# Minibinder design review: a Bacteroidota PepSY-like protein

The target was a putative beta-lactamase-inhibitor-like PepSY-like domain-containing protein from Bacteroidota.

Target sequence: MKKTTLIIFGLLTTTGLLAQTKPNKNIPAVVQNAFTKQYPTVKSVKWDKEETDFEASFDLNGLDNSALFDAKGNLLETETEIKELPKEILAYIKAKYPNQKITESAKITNAKGQVSYEAEIKGKDLIFDSKGAFLKEIKK

Starting binder sequence: SYLRYDLYRRMMLFLRNNGASMTRAQMREYNARRVRDFRRRKGLGTENFDALVEDAIDDYLSQ

Co-folded model of the target and the binder:
């Protein structure tokens, strides 16, 4: 059915005009709808259930992403692979670990919008706050 | 992609939601379930997460 005077840009109210993932019967509709609303251009997602929460794993612009939702569709946390850490963090790592290569970098955003960063070096993960201050190391 | 911080965050989320009524032994047992599930979901092999479990419990109890 074609609408004549639709609110075109608008939501179009439909999942039919934006990229859509295949429905997954084991994932609540409210969660899948929340995902589509948050990530309208993603066509493929892998879902995992973790107790009462649901994790979406997907590619966005060539980078690994994950998003964690509760059973009501509230976004609890996102993690995004990034190409480069903030310069303050790079400087800290270069000063403290001058001979180590950063093998992976990620940006994590929690439900309150608070940002942290993760850098992987040999033998450990280094965690920083949104201002680039060191928070914690996690040894392998 | 490095998954140890991801696992740590999941254990902390569980403890914040459920830990107030648990002994340390219960915290360890329940977080061991998270580790087993995480290994299965992420395809991880024999990597040892025992220290990470204890770190999460220590961090939770210190807050």
């Amino acid at each position: 059915m074609k609408k004549t005077t639709l609110i075109i840009f608008g939501l179009l109210t439909t999942t039919g005009l934006l990229a859509q993932t295949k429905p997954n019967k084991n994932i609540p509709a409210v969660v899948q709808n929340a995902f589509t609303k948050q990530y309208p251009t993603v066509k493929s997602v892998k879902w995992d259930k973790e107790e009462t929460d649901f994790e979406a794993s997907f590619d966005l612009n060539g980078l690994d992403n994950s998003a964690l939702f509760d059973a009501k569709g509230n976004l609890l946390e996102t993690e995004t692979e990034i190409k480069e850490l903030p310069k303050e963090i790079l400087a800290y790592i270069k000063a403290k670990y001058p001979n180590q290569k950063i093998t992976e970098s990620a940006k994590i955003t929690n439900a309150k919008g608070q940002v942290s960063y993760e850098a992987e070096i040999k033998g450990k993960d280094l965690i920083f706050d949104s201002k680039g201050a060191f928070l914690k190391e996690i040894k392998k | 992609s490095y998954l140890r911080y991801d696992l740590y965050r999941r254990m902390m989320l569980f403890l914040r939601n459920n830990g107030a009524s648990m002994t340390r032994a219960q915290m360890r047992e329940y977080n061991a379930r998270r580790v087993r599930d995480f290994r299965r979901r992420k395809g991880l092999g024999t990597e040892n997460f025992d220290a990470l479990v204890e770190d999460a419990i220590d961090d939770y109890l210190s807050q």

Binding was never measured; all structures and outcomes here were computational predictions.

## Helix 1 along the target's strands

Round 1 put asparagine in place of the binder's Ser1, which grazed target Glu104, and lysine in place of Tyr5, which lay against target Ile108, Glu118, Ile127 and Ile138. The predicted interface was worse than the starting design's. The variant could not be placed reliably. A charge probably suited those isoleucines poorly, though neither mutation was tested alone.

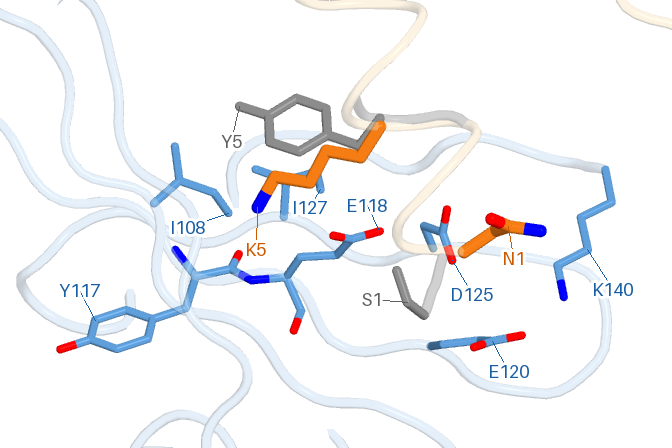
Lysine in place of Tyr5 and asparagine in place of Ser1, overlaid on the earlier pose near target Ile108, Glu118 and Ile127, with old side chains gray, new ones orange and target residues blue. The close-ups each come from a single predicted structure, whose polar contacts are dashed; the discussion ignores those that don't recur across predictions.

Round 2 tried valine in place of Asp6, which sat near the target's like-charged Glu55, Glu77 and Glu79, and phenylalanine in place of Arg10, which formed salt bridges with target Glu50 and Glu55 and touched Leu68. The result was far poorer predicted binding. No dependable pose emerged. Losing the arginine's bridges may have outweighed any relief from repulsion.

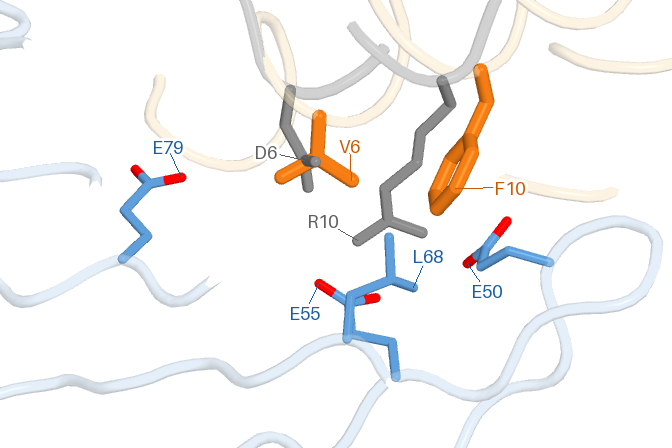
Phenylalanine in place of Arg10 and valine in place of Asp6, with target Glu50, Glu55, Leu68 and Glu79.

Round 3 placed isoleucine in place of Leu13, which only brushed target Asp53 and Leu68. The modeled complex suggested essentially unchanged binding, and the starting design was kept. Isoleucine skimmed target Leu68, with some contacts shifting elsewhere. So marginal a position apparently accepted either hydrophobic shape.

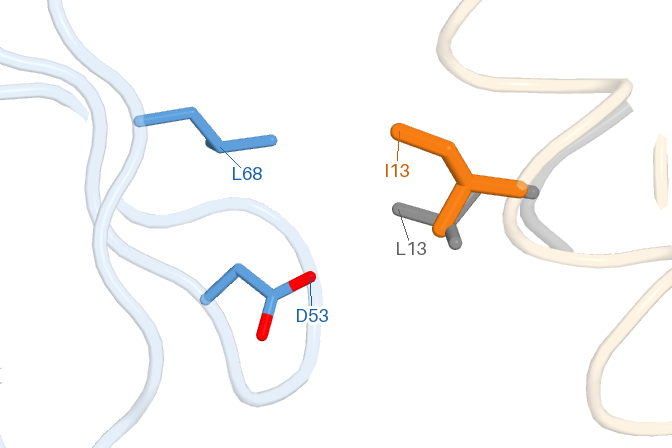
Isoleucine in place of Leu13, with target Asp53 and Leu68.

Round 4 put tryptophan in place of Arg9, which rested on target Glu77 and Ile108 and paired with Glu77 and Glu79. The prediction was a large loss of affinity. The binder's placement became uncertain, plausibly because a bulky neutral ring could not replace those salt bridges.

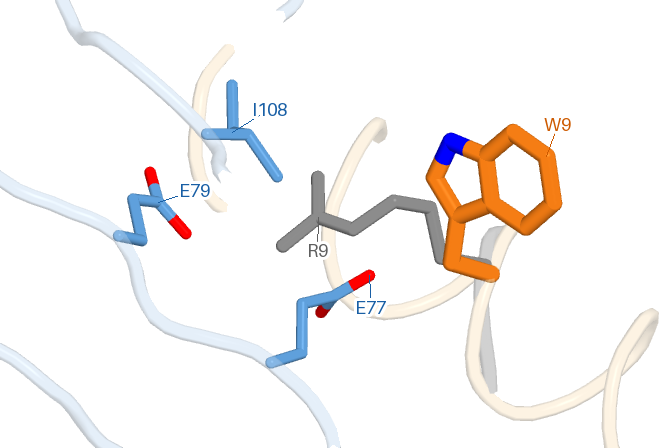
Tryptophan in place of Arg9, overlaid on the earlier pose with target Glu77, Glu79 and Ile108.

## The two ends of helix 1

Round 5 tried arginine in place of Tyr2, which leaned on target Glu104. The predicted interface was better than the starting design's, and this became the best design so far. Arg2 formed salt bridges with target Glu79 and Glu104, made a backbone hydrogen bond to Glu104 and lay against Glu118, while binder Arg4 paired with target Asp125. A long cation likely complemented this acidic patch better than a neutral ring.

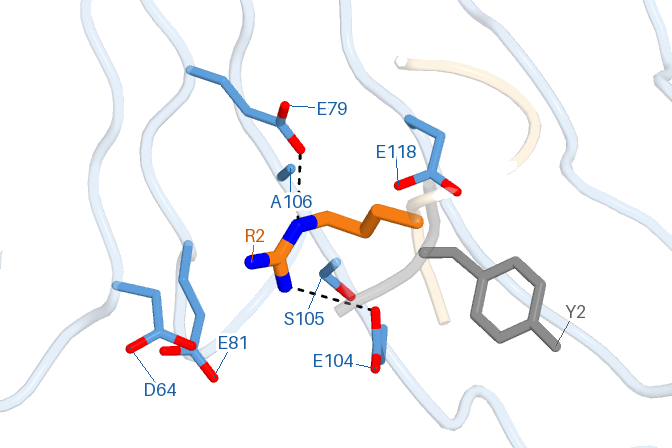
Arginine in place of Tyr2, with target Asp64, Glu79, Glu104 and Glu118.

Round 6 added arginine in place of Asn17, which had no lasting contact with the target. Predicted binding improved greatly, and the mutation was carried forward with Arg2. Arg17 bridged to target Asp53, suggesting that its length and charge anchored the helix's far end. Binder Arg4 traded target Asp125 for a hydrogen bond to the backbone of Lys139.

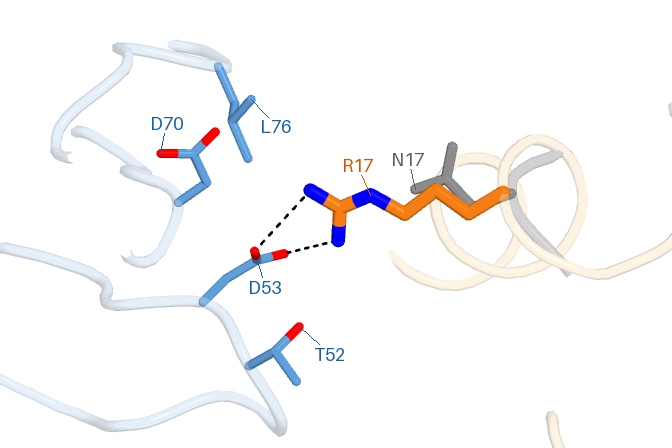
Arginine in place of Asn17, with target Thr52, Asp53, Asp70 and Leu76.

## The middle of helix 1 and the loop before helix 3

Round 7 put lysine in place of Arg10, which by then bridged target Glu50, Glu55 and Glu77 and touched Leu68. The model suggested looser binding than for the best design so far. Lysine touched target Glu50 but bridged only Glu55, and binder Arg41 lost its own bridge to that residue. Charge alone seemed insufficient; arginine's broad guanidinium group can span neighboring carboxylates more readily.

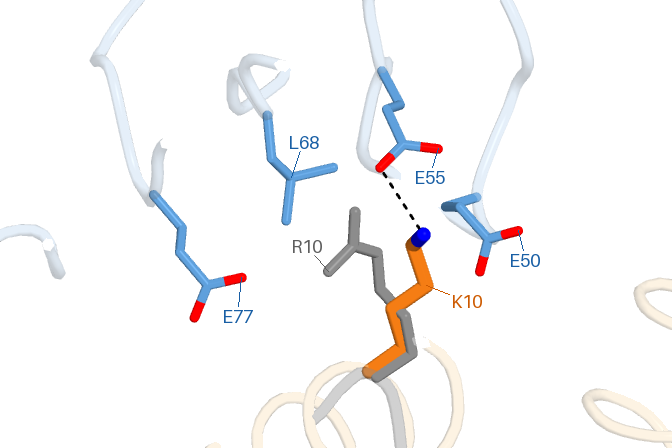
Lysine in place of Arg10, with target Glu50, Glu55, Leu68 and Glu77.

Round 8 tested asparagine in place of Glu47, a binder loop residue that grazed target Lys140. A loss of affinity was predicted. Asn47 made no persistent target contact, and binder Arg4 switched from target Lys139 back to Asp125. A weak attraction to Lys140 may have been lost, but the contacts offered no clear explanation.

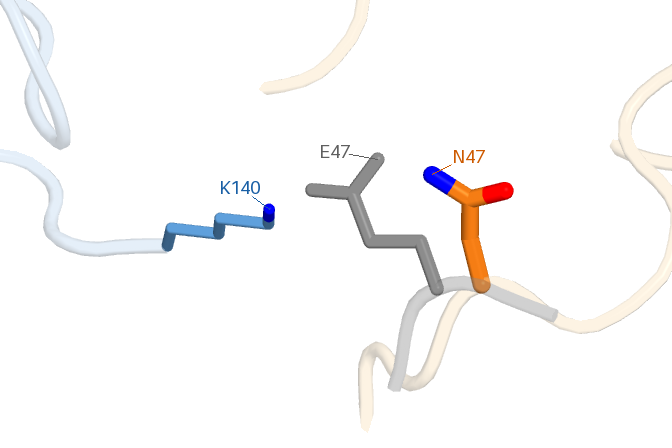
Asparagine in place of Glu47, with target Lys140.

Round 9 again put tryptophan in place of Arg9, now alongside Arg2 and Arg17; the old side chain still engaged target Glu77, Glu79 and Ile108. The computed interface was far worse than that of the best design so far. Again no reliable pose emerged, so the added arginines apparently could not compensate.

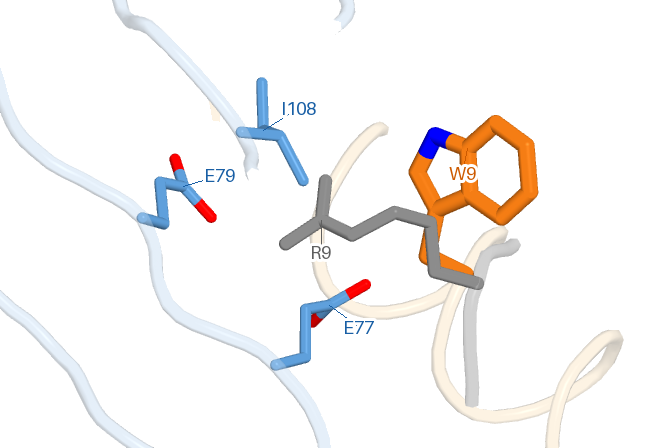
Tryptophan in place of Arg9, with target Glu77, Glu79 and Ile108.

## The charged side chains of helix 1

Round 10 tried proline in place of Arg2, which bridged target Asp64, Glu79 and Glu104 and touched Glu118. Predicted binding was poorer. Proline settled against target Glu118, Glu120 and Asp125, but an uncharged ring was presumably a weak substitute for salt bridges.

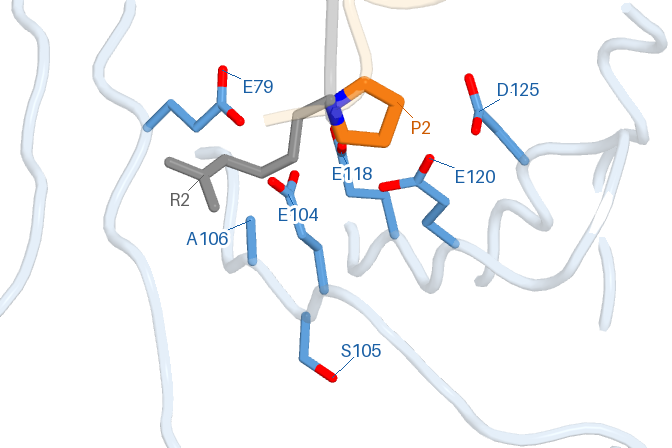
Proline in place of Arg2, with target Glu79, Glu104, Glu118, Glu120 and Asp125.

Round 11 put histidine in place of Arg9, the partner of target Glu77, Glu79 and Ile108. Modeling suggested much looser binding. The binder had no trustworthy placement. Histidine is smaller than tryptophan and mostly neutral, so their shared problem was probably the loss of arginine's charge and reach.

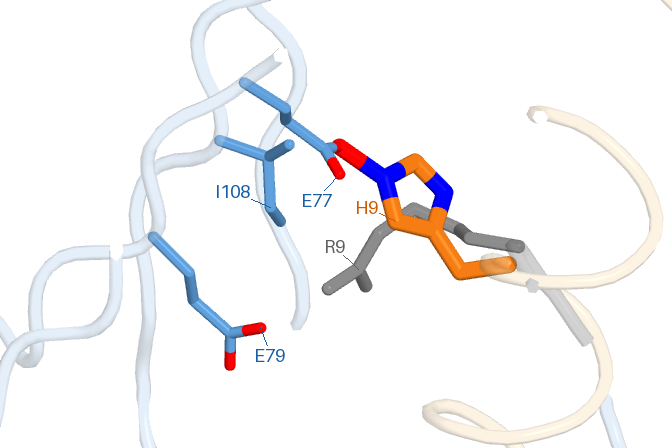
Histidine in place of Arg9, with target Glu77, Glu79 and Ile108.

Round 12 combined lysine in place of Arg4, which touched target Lys140 and hydrogen-bonded to the Lys139 backbone, with isoleucine in place of Leu13, which brushed target Asp53, Leu68 and Leu76. The predicted outcome was lower affinity. Lys4 kept the hydrogen bond and lay against target Ile138, Ile13 met target Glu77, and Arg2 lost its bridge to target Asp64. Isoleucine's neutral showing in round 3 cast suspicion on the lysine, although the background had since changed.

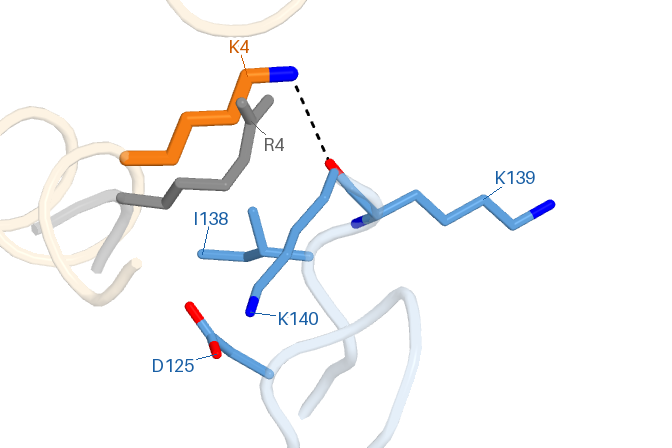
Lysine in place of Arg4, with target Asp125, Ile138, Lys139 and Lys140.

Round 13 tested glutamine in place of Arg17, which paired with target Asp53. The predicted interface was far worse than that of the best design so far. Like asparagine before it, glutamine found no stable partner, supporting the inference that the salt bridge mattered here.

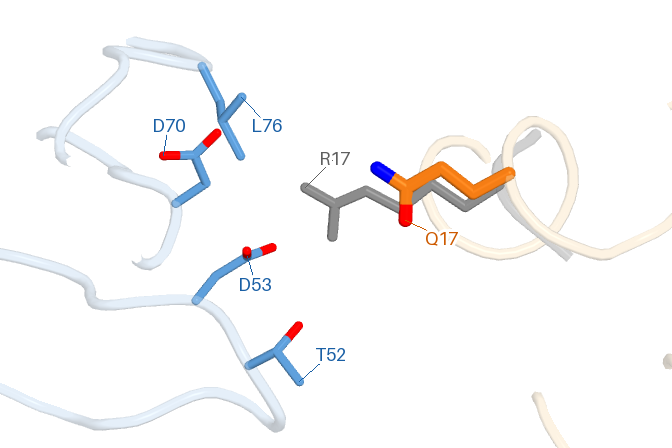
Glutamine in place of Arg17, with target Thr52, Asp53, Asp70 and Leu76.

## The tyrosines and the acidic patch facing helices 1 and 2

Round 14 put phenylalanine in place of Tyr5, which sat against target Ile108, Glu118, Ile127 and Ile138. Computed binding came out poorer. The ring kept the same neighbors, while binder Arg2 lost its bridge to target Asp64. The hydroxyl seemed to contribute, though the contacts did not show how.

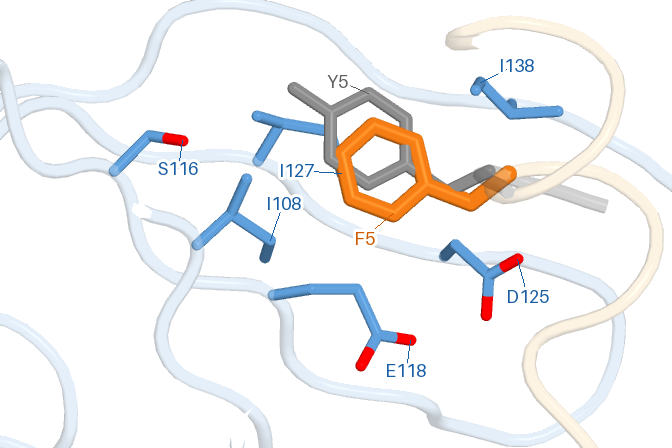
Phenylalanine in place of Tyr5, with target Ile108, Glu118, Ile127 and Ile138.

Round 15 combined lysine in place of Asp6, which lay near the target's like-charged Glu79, with arginine in place of Tyr30, a helix 2 residue without a regular target contact. The modeled complex suggested tighter binding, and both mutations were carried forward. Lys6 bridged target Glu55 and Glu79 and hydrogen-bonded to Ser66, whereas Arg30 merely grazed target Glu51. Turning repulsion into attraction was a plausible reason, but neither mutation could be credited separately.

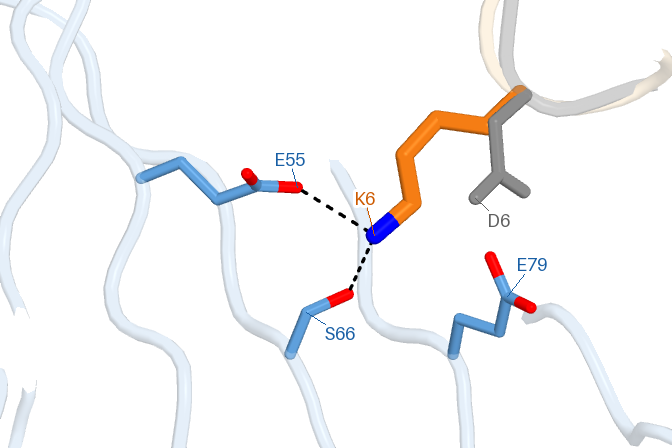
Lysine in place of Asp6, with target Glu55, Ser66 and Glu79.

Round 16 tried proline in place of Arg10, which bridged target Glu50, Glu55 and Glu77, and phenylalanine in place of Arg41, which bridged target Glu50 from helix 2. A large loss of affinity was predicted. Pro10 touched target Glu50 and Phe41 touched target Asp48, without salt bridges. Lost charge at either site, or proline distorting the helix, could have been responsible.

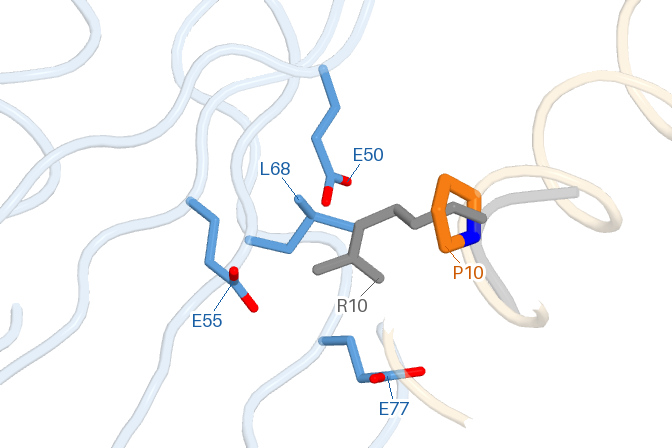
Proline in place of Arg10, with target Glu50, Glu55, Leu68 and Glu77.

Round 17 put phenylalanine in place of Tyr8, which rested on target Lys136 and Ile138. The predicted interface was about equal to that of the best design so far, and tyrosine stayed. Phenylalanine kept the same contacts, suggesting that the ring did the work here.

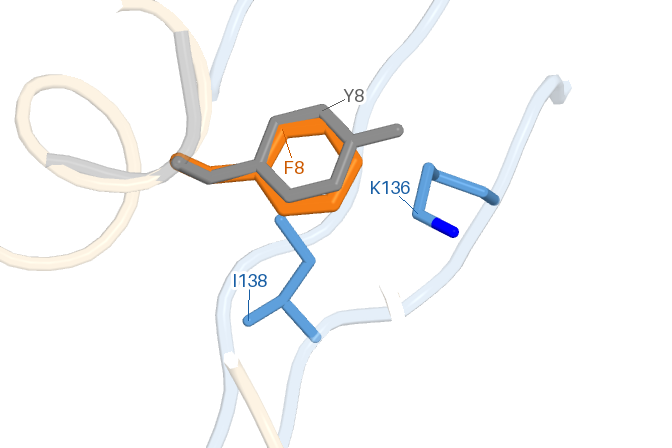
Phenylalanine in place of Tyr8, with target Lys136 and Ile138.

## The interface as a whole

The best design overall carried arginine in place of Tyr2, Asn17 and Tyr30, and lysine in place of Asp6. Its interface was modeled with confidence and ranked far above the starting design's.

Final binder sequence: SRLRYKLYRRMMLFLRRNGASMTRAQMRERNARRVRDFRRRKGLGTENFDALVEDAIDDYLSQ

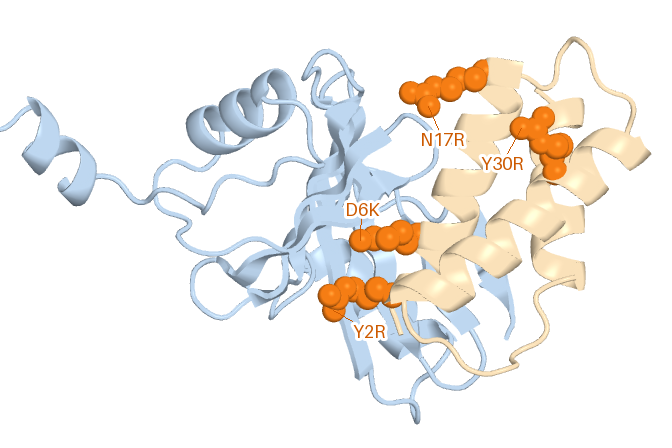
The final complex, with the target pale blue, the binder pale orange and the side chains that differ from the start as orange spheres.

The predictions favored a helix presenting long, positive side chains to the target's acidic strands. Binder Arg9 paired with target Glu77 and Glu79, Arg10 with target Glu50, Glu55 and Glu77, Arg17 with target Asp53, and Arg2 with target Asp64, Glu79 and Glu104. Binder Lys6, tested only together with Arg30, fitted this pattern, as did the salt bridges from Arg4, Arg34, Arg41 and Lys42.

They also favored aromatic rings over the target's isoleucines: tyrosine at binder position 5, and either tyrosine or phenylalanine at position 8. Position 13 tolerated isoleucine as a lone mutation.

Above all, the predictions argued against neutral residues at binder positions 9 and 17. They also disfavored replacing Arg10, even with lysine, along with proline at position 2 and asparagine at position 47.